# A nanobody against a DUF4399 domain

The target is a DUF4399 domain-containing protein from Nitrospinota, possibly just one domain of it.

Target sequence: MEPKVTITEPANKAKIFSPVKVCMEVGGITVEPAKKGVNPGKGHHHILFSSLPVDLSQPIGKAEIHMGGGSACQTFELDPSRHVIIALFADGKHIPIKPIVTDRVMITVK

The site combines a strand segment, Thr102–Arg104, with loop residues: Glu2, the stretch from Leu52 to Ser57, and Lys98–Ile100. It offers both nonpolar surface and charged side chains.

The binder is a 113-residue nanobody, starting from this sequence: EVQLVESGGGVVQPGGSLRLSCVASRIDVSLYVMAWYRQTPGNQRDWLATIWGGSYTDYADSVKGRFTVSRDNAKNTVYLQMNSLRPEDTALYYCRDLFDDYWGQGTLVTVSS

In silico complex, binder last:
């Protein structure tokens, strides 16, 4: 099965109040803590609120949200606004796996 | 809703070149993660190249240096320039929108003498 990440919460185009819980699920790959190193078919989630990183061959920068402990969900306080939420799956060195495993939703926080 | 239409496939001799096109509707390719795949009979689709909004490109090792993915925002079109073609490049080539997970119908490339 091809590696896949899906943002299961919030729903695309949701209109919701802060705080916003963001949850992801995977297929064809396994979530593990970053401290377990680089293992084929395994990695952890990152959440971004802008665009994908400039260079996908390098570790994701500190400004991006790193869920390096292997969690599938995280809650954010977000201003009332439109937000683009991007999921990106990366290995234990925080390098996005190849080919890219990503998903996107857009929400409005009331 | 999203439509992706590939074209530019054909028959070419080894060492030749082809440029494939993927015309998109209902999405703006400059804001999407777009990819090229290929498939031979009896096999899964193999990833070849990815382009994000025109800024990022990445390639499978098997095609790096020979294939180039690009786009033309005015035509809402993603391209795959294929150079130094080999018989093993013979396949059905697909364009894919990774965010909506939509595929075109494919365009056939045959590399033979």
């Amino acid at each position: 099965m091809e590696p896949k990440v899906t943002i299961t919460e919030p729903a695309n185009k949701a209109k919701i109040f802060s705080p916003v819980k963001v949850c992801m699920e995977v297929g064809g790959i396994t979530v593990e803590p970053a401290k377990k190193g680089v293992n084929p078919g395994k990695g952890h989630h990152h959440i971004l609120f802008s665009s994908l990183p400039v260079d996908l061959s390098q570790p994701i920068g500190k400004a991006e949200i790193h869920m390096g402990g292997g969690s599938a969900c995280q809650t954010f306080e977000l201003d009332p606004s439109r937000h683009v939420i991007i999921a990106l799956f990366a290995d234990g060195k925080h390098i996005p796996i190849k080919p890219i495993v990503t998903d996107r939703v857009m929400i409005t926080v009331k | 809703e999203v439509q992706l239409v590939e074209s530019g496939g054909g028959v070419v001799q080894p060492g030749g070149s082809l440029r494939l096109s993927c015309v998109a509707s209902r999405i703006d390719v400059s804001l999407y993660v777009m990819a090229w795949y290929r498939q031979t009979p009896g096999n899964q689709r193999d990833w070849l190249a990815t382009i994000w909004g025109g800024s990022y490109t990445d390639y499978a090792d098997s095609v790096k240096g020979r294939f180039t993915v690009s786009r033309d925002n005015a035509k809402n079109t993603v391209y795959l320039q294929m150079n130094s073609l080999r018989p093993e490049d013979t396949a059905l080539y697909y364009c894919r929108d990774l965010f909506d997970d939509y595929w075109g119908q494919g365009t056939l490339v045959t590399v033979s003498s």

Numbering is sequential along each chain, with no antibody scheme. Every structure and binding effect here is computed, not measured. Each mutant is built on the best design so far, the incumbent, and compared with it. Mutations are always in the binder.

## 1. p.Leu31Phe + p.Tyr32Ser + p.Thr57Ile

In CDR1, Leu31 grazes target Arg104, while Tyr32 packs against that arginine and hydrogen-bonds to it. Thr57 in CDR2 has no stable contact. So, this mutant versus the starting design: it is predicted to bind tighter, and becomes the incumbent.

The Phe31 backbone now hydrogen-bonds to Arg104, while Ser32 and Ile57 make no lasting contact. Binder Tyr56 also lets go of target Val54 and Asp55. The new bond may help, but with so much lost, the contacts do not fully explain the gain.

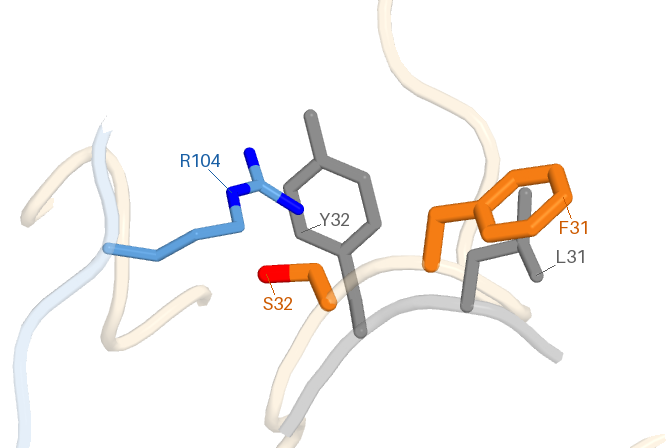
p.Leu31Phe and p.Tyr32Ser beside target Arg104, with old side chains gray, new ones orange and target residues blue. Throughout, dashed lines are the polar contacts of just the one model drawn; the text counts only contacts that most of the models share.

## 2. p.Phe31Val + p.Tyr56Met + p.Asp58Tyr

Phe31 holds the backbone bond to target Arg104. In CDR2, Tyr56 rests on target Leu56, and Asp58 packs and forms a salt bridge with target Lys98. On this binder, the mutations give much looser predicted binding.

No reliable pose emerges. Tyrosine cannot replace aspartate's negative charge, a plausible cost, although the other changes may matter too.

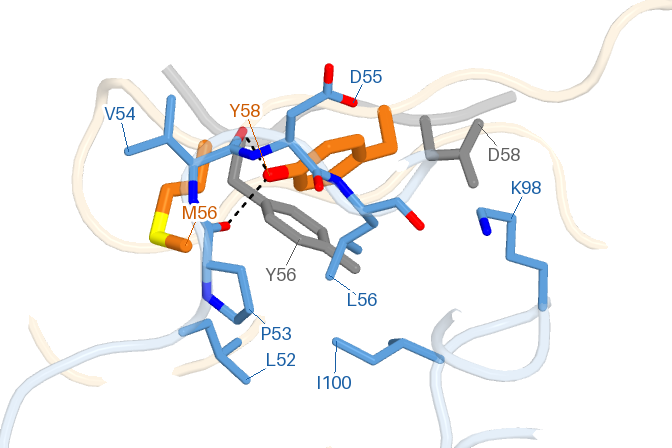
p.Asp58Tyr and p.Tyr56Met with target Leu52–Leu56, Lys98 and Ile100.

## 3. p.Ser55Arg + p.Phe99Leu

Ser55 in CDR2 brushes target Val54, and Phe99 in CDR3 lies against the target strand, Thr102–Arg104. As a result of these mutations, much predicted affinity is lost.

The complex cannot be modelled with confidence. Leucine is hydrophobic but lacks a flat ring to lay on the strand, and the long Arg55 could also interfere.

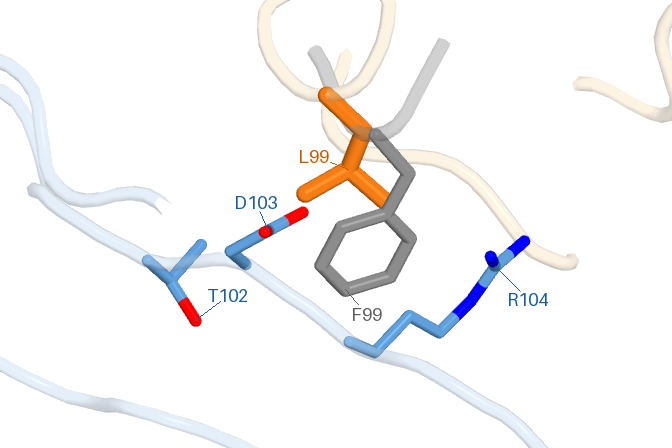
p.Phe99Leu beside target Thr102, Asp103 and Arg104.

## 4. p.Phe31Pro + p.Phe99Ile

Both phenylalanines reach target Arg104, Phe31 through its backbone and Phe99 by packing along the strand. Against the incumbent, this mutant is predicted to bind far more weakly.

Its placement is uncertain. Proline constrains the CDR1 backbone, and branched isoleucine may cover the strand poorly. Either could be responsible.

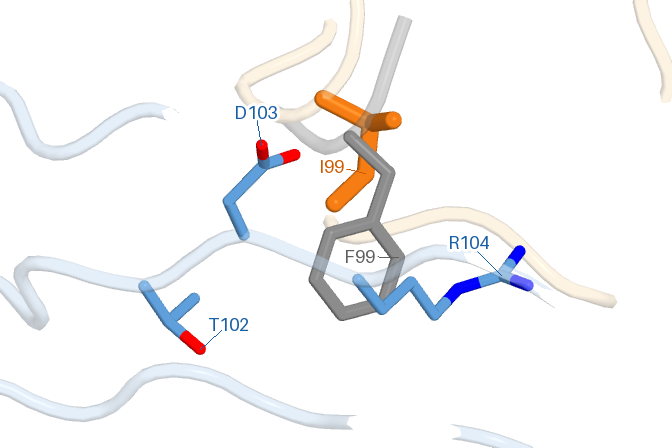
p.Phe99Ile against target Thr102–Arg104.

## 5. p.Ser32Lys + p.Val33Thr + p.Asp58Gly

Ser32 has no stable contact, its CDR1 neighbour Val33 skims target Leu52, Ile100 and Thr102, and Asp58 pairs with target Lys98. With these changes, the binder is expected to hold the target much more loosely.

No dependable pose is found. Glycine removes the acid that pairs with Lys98, Lys32 may be repelled by Arg104, and Thr33 brings a hydroxyl to a largely nonpolar spot.

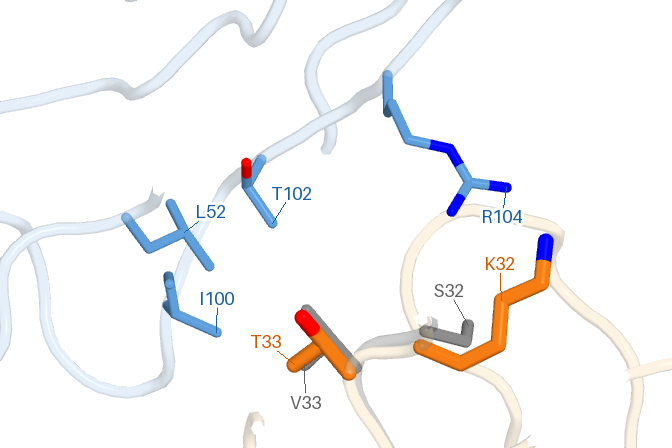
p.Val33Thr and p.Ser32Lys, laid onto the earlier pose, with target Leu52, Ile100, Thr102 and Arg104.

## 6. p.Phe31Leu + p.Phe99Arg

Phe31 bonds to target Arg104, and Phe99 covers the strand. As a result of the pair, predicted affinity falls sharply.

The mutant has no trustworthy pose. Since the starting design accommodates Leu31, suspicion falls on Arg99, which would put a positive charge next to Arg104.

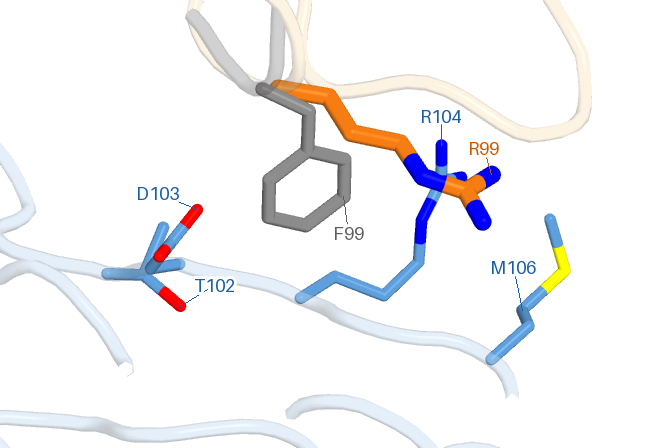
p.Phe99Arg, laid onto the earlier pose, with target Thr102–Arg104 and Met106.

## 7. p.Tyr59Lys + p.Phe99Tyr

The backbone of Tyr59 in CDR2 hydrogen-bonds to target Lys98, and Phe99 packs on the strand. So, this mutant versus the incumbent: it is predicted to bind far tighter, and takes its place.

Tyr99 keeps the strand contacts, while Lys59 makes no steady one. Binder Trp52 leaves target Ser51, packs on Leu56 and hydrogen-bonds to the Pro53 backbone. Binder Tyr56 moves from target Leu56 to Val54. Keeping a ring at 99 while CDR2 reseats may explain the gain, but neither mutation can be credited alone.

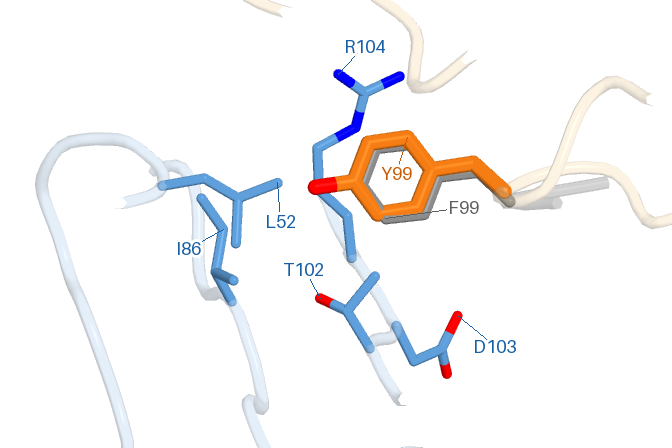
p.Phe99Tyr with target Leu52, Ile86 and Thr102–Arg104.

## 8. p.Phe31Ile + p.Tyr56Lys + p.Tyr99Val

Phe31 bonds to target Arg104, Tyr56 rests on target Val54, and Tyr99 lines the strand. On this binder, the mutations make predicted binding much looser.

No convincing complex forms in the model. Valine is probably too short to span the strand, and lysine brings charge to a nonpolar contact.

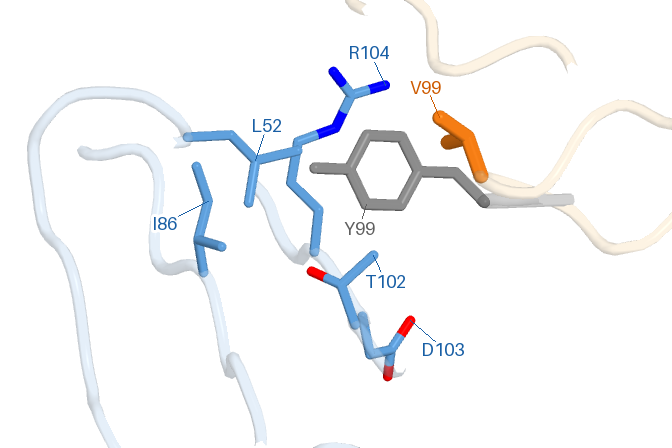
p.Tyr99Val, laid onto the earlier pose, with target Leu52, Ile86 and Thr102–Arg104.

## 9. p.Trp52Leu + p.Ser55Gly + p.Tyr99Phe

Trp52 in CDR2 packs on target Leu52 and Leu56 and bonds to the Pro53 backbone. Ser55 has no lasting contact, and Tyr99 lies on the strand. As a result of these mutations, predicted affinity is gained, and this mutant becomes the incumbent.

Binder Leu52 keeps both leucine contacts without the hydrogen bond, and Gly55 stays clear of the target. Phe99 adds target Leu52 to its strand contacts, binder Tyr56 now spans target Val54–Leu56, and framework Asp61 gains a salt bridge with target Lys98. Smaller CDR2 side chains may let the surfaces fit more closely.

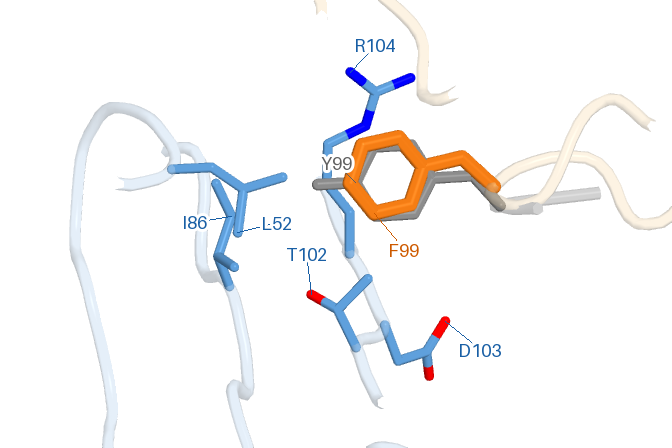
p.Tyr99Phe with target Leu52, Ile86 and Thr102–Arg104.

## 10. p.Tyr56Met + p.Asp58Gln + p.Leu98Ile

Tyr56 covers target Val54–Leu56, Asp58 pairs with target Lys98, and binder Leu98 in CDR3 grazes target Ile100. Compared with the incumbent, this mutant is predicted to be far weaker.

Met56 keeps Asp55 and Leu56 but loses Val54, and Ile98 only brushes target Thr102. Gln58 packs on target Leu56 and bonds to the Ile100 backbone, but the salt bridge is gone. Neutral contacts apparently do not make up for the lost charge pair and ring.

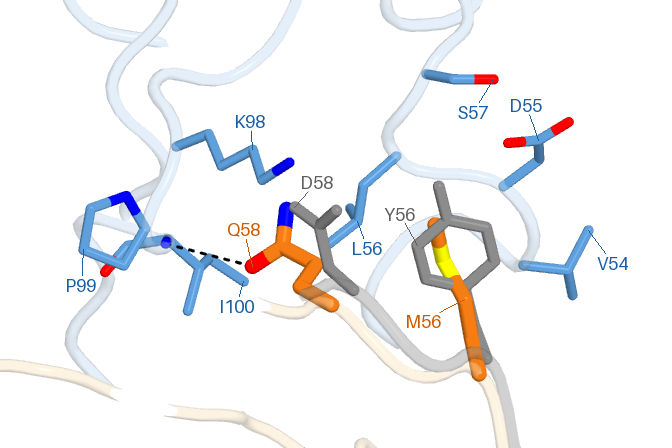
p.Tyr56Met and p.Asp58Gln with target Val54–Ser57 and Lys98–Ile100.

## 11. p.Val33Lys + p.Lys59Gln + p.Phe99Trp

Val33 lightly touches target Leu52 and Ile100, and the Lys59 backbone bonds to target Lys98 in this incumbent. Phe99 packs on target Leu52 and the strand. With these mutations, the binder is expected to attach much more loosely.

The pose is unresolved. Lys33 would press a charge against nonpolar residues, and tryptophan, though aromatic, may be too bulky.

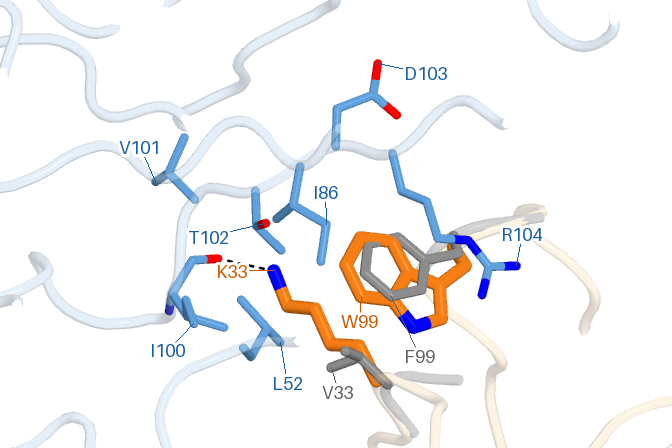
p.Phe99Trp and p.Val33Lys with target Leu52, Ile86 and Ile100–Arg104.

## 12. p.Tyr56Lys + p.Asp58Tyr + p.Phe99Gln

Tyr56 packs on target Val54–Leu56, Asp58 pairs with target Lys98, and Phe99 bridges target Leu52 and the strand. As a result of these changes, a great deal of predicted affinity is lost.

No binding mode stands out. Removing both rings and the acid together probably leaves too little to anchor the binder.

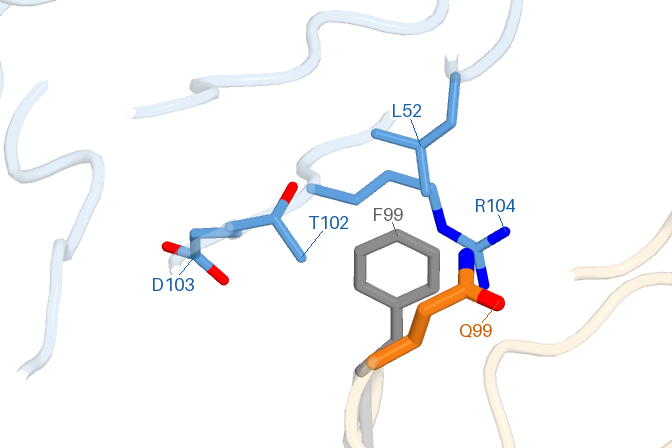
p.Phe99Gln, laid onto the earlier pose, with target Leu52 and Thr102–Arg104.

## 13. p.Phe31Arg + p.Ile57Thr + p.Lys59Tyr

Phe31 and Lys59 make backbone bonds to target Arg104 and Lys98 respectively, while Ile57 has no stable contact. So, this mutant versus the incumbent: they are predicted to bind about the same, and the incumbent stays.

Arg31 and Tyr59 keep both bonds, and Thr57 remains off the target. Framework Tyr37 gains packing on target Glu2, while the contact between binder and target Leu52 and the Asp61 salt bridge disappear. These positions probably tolerate change because their side chains do little direct binding.

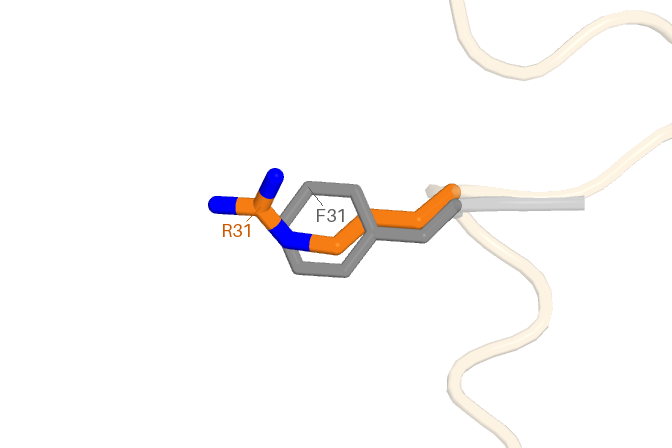
p.Phe31Arg, with no target residue close enough to be drawn.

## 14. p.Ile57Thr + p.Asp58Tyr + p.Phe99Ile

Ile57 makes no steady contact, Asp58 pairs with target Lys98, and Phe99 packs on target Leu52 and the strand. On this binder, the mutations give far looser predicted binding.

The pose shifts. Tyr58 bonds to the target's Ala63 backbone and packs on Ile65, Ile99 lands on target Ser50, and Thr57 still has no partner. Binder Trp47, Lys59 and Asp61 all lose Lys98. Since Thr57 is tolerated in mutant 13, the changes at 58 and 99 are the likelier cause.

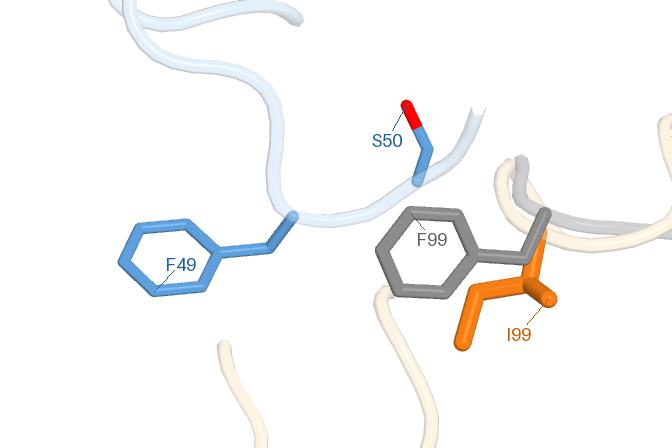
p.Phe99Ile with target Phe49 and Ser50, the old binder laid onto the new pose.

## 15. p.Phe31Asp + p.Tyr56Met + p.Arg96Tyr

Phe31 bonds to target Arg104, Tyr56 covers target Val54–Leu56, and Arg96 in CDR3 forms a salt bridge with target Glu2. As a result of these mutations, predicted affinity drops steeply.

Asp31 preserves the backbone bond, but Met56 reaches only Leu56 and Tyr96 has no stable partner. Binder Leu98 gains target Thr102, while Asp61 loses Lys98 and Phe99 loses target Leu52. Broken charge pairs and thinner loop packing probably account for the decline.

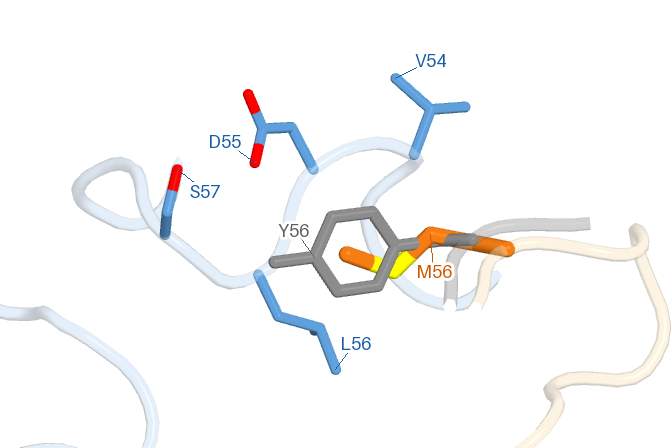
p.Tyr56Met beside target Val54–Ser57.

## 16. p.Phe31Ser + p.Leu52Tyr + p.Lys59Tyr

Phe31 and Lys59 bond through their backbones to target Arg104 and Lys98, and binder Leu52 nestles against target Leu52 and Leu56. Set against the incumbent, this mutant is predicted to bind much more weakly.

It yields no reliable pose. Tyr59 is tolerated elsewhere, which points to Ser31 or Tyr52. Size alone is a poor explanation, since the larger Trp52 fits in earlier designs, and the cause remains unclear.

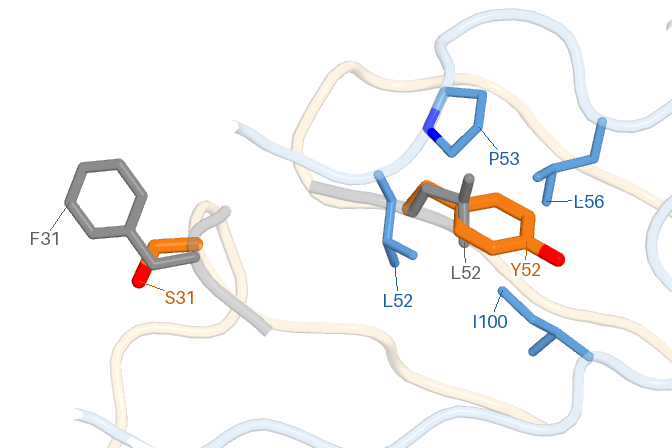
p.Leu52Tyr and p.Phe31Ser with target Leu52, Pro53, Leu56 and Ile100.

## 17. p.Phe31Pro + p.Arg96Asp + p.Phe99Asp

Phe31 bonds to target Arg104, Arg96 pairs with target Glu2, and Phe99 covers target Leu52 and the strand. With these mutations, predicted binding is far looser.

The binder cannot be placed with confidence. Asp96 would face the like charge of Glu2, Asp99 offers little packing surface, and proline may distort CDR1.

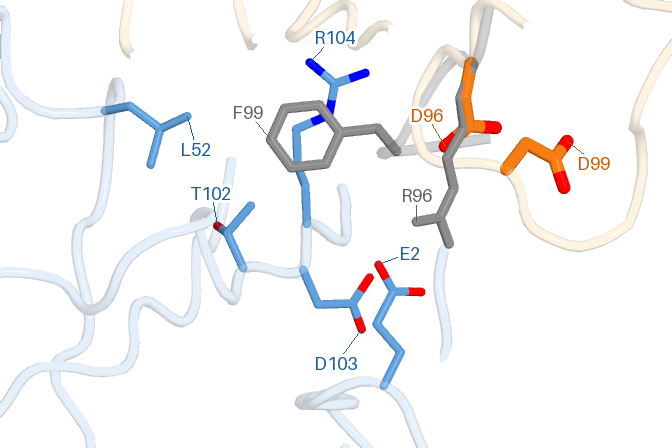
p.Phe99Asp and p.Arg96Asp, laid onto the earlier pose, with target Glu2, Leu52 and Thr102–Arg104.

## 18. p.Phe31Val + p.Thr50Trp

Phe31 bonds to target Arg104, and Thr50 in CDR2 just reaches target Ile100. As a result of the pair, much of the predicted affinity is lost.

No credible pose is obtained. Tryptophan may crowd the space beside Ile100, but Val31 also appears in the weak mutant 2 and cannot be cleared.

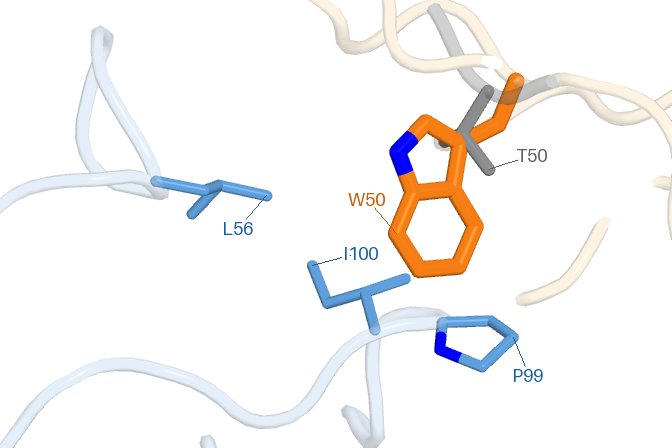
p.Thr50Trp with target Leu56, Pro99 and Ile100.

## What this target wants

The best design overall is mutant 9, with a confidently modelled interface and far tighter predicted binding than the start. It carries p.Leu31Phe + p.Tyr32Ser + p.Trp52Leu + p.Ser55Gly + p.Thr57Ile + p.Tyr59Lys.

Final sequence: EVQLVESGGGVVQPGGSLRLSCVASRIDVSFSVMAWYRQTPGNQRDWLATILGGGYIDKADSVKGRFTVSRDNAKNTVYLQMNSLRPEDTALYYCRDLFDDYWGQGTLVTVSS

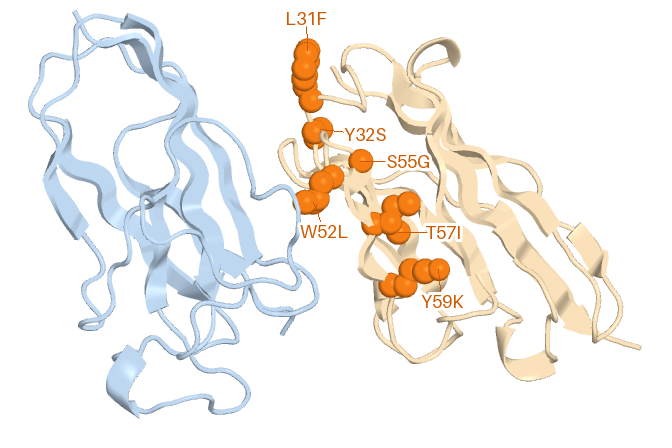
The whole final complex, with the target pale blue, the binder pale orange and side chains that differ from the start as orange spheres.

The predictions favor phenylalanine or tyrosine at binder position 99, lying on target Thr102–Arg104. For the target's Leu52–Leu56 loop, they favor tyrosine at binder position 56 and a hydrophobic residue at 52, leucine in the best design.

They also favor complementary charges. Binder Arg96 meets target Glu2, supported by a hydrogen bond from Tyr37. Binder Asp58 and Asp61 meet target Lys98, while Trp47 packs on Lys98 and Pro99. Framework Lys64 sits near the like charge of Lys98, a possible liability that is untested.

Binder positions 31 and 59 contribute backbone hydrogen bonds and accept some variety: phenylalanine or arginine at 31, lysine or tyrosine at 59. Position 57 accepts isoleucine or threonine.

Because mutations always come in groups, these preferences are inferences. With that caution, the predictions argue against proline or valine at 31, polar replacements at 33, tryptophan at 50, losing the ring at 56 or the charges at 58 and 96, and nonaromatic residues or tryptophan at 99.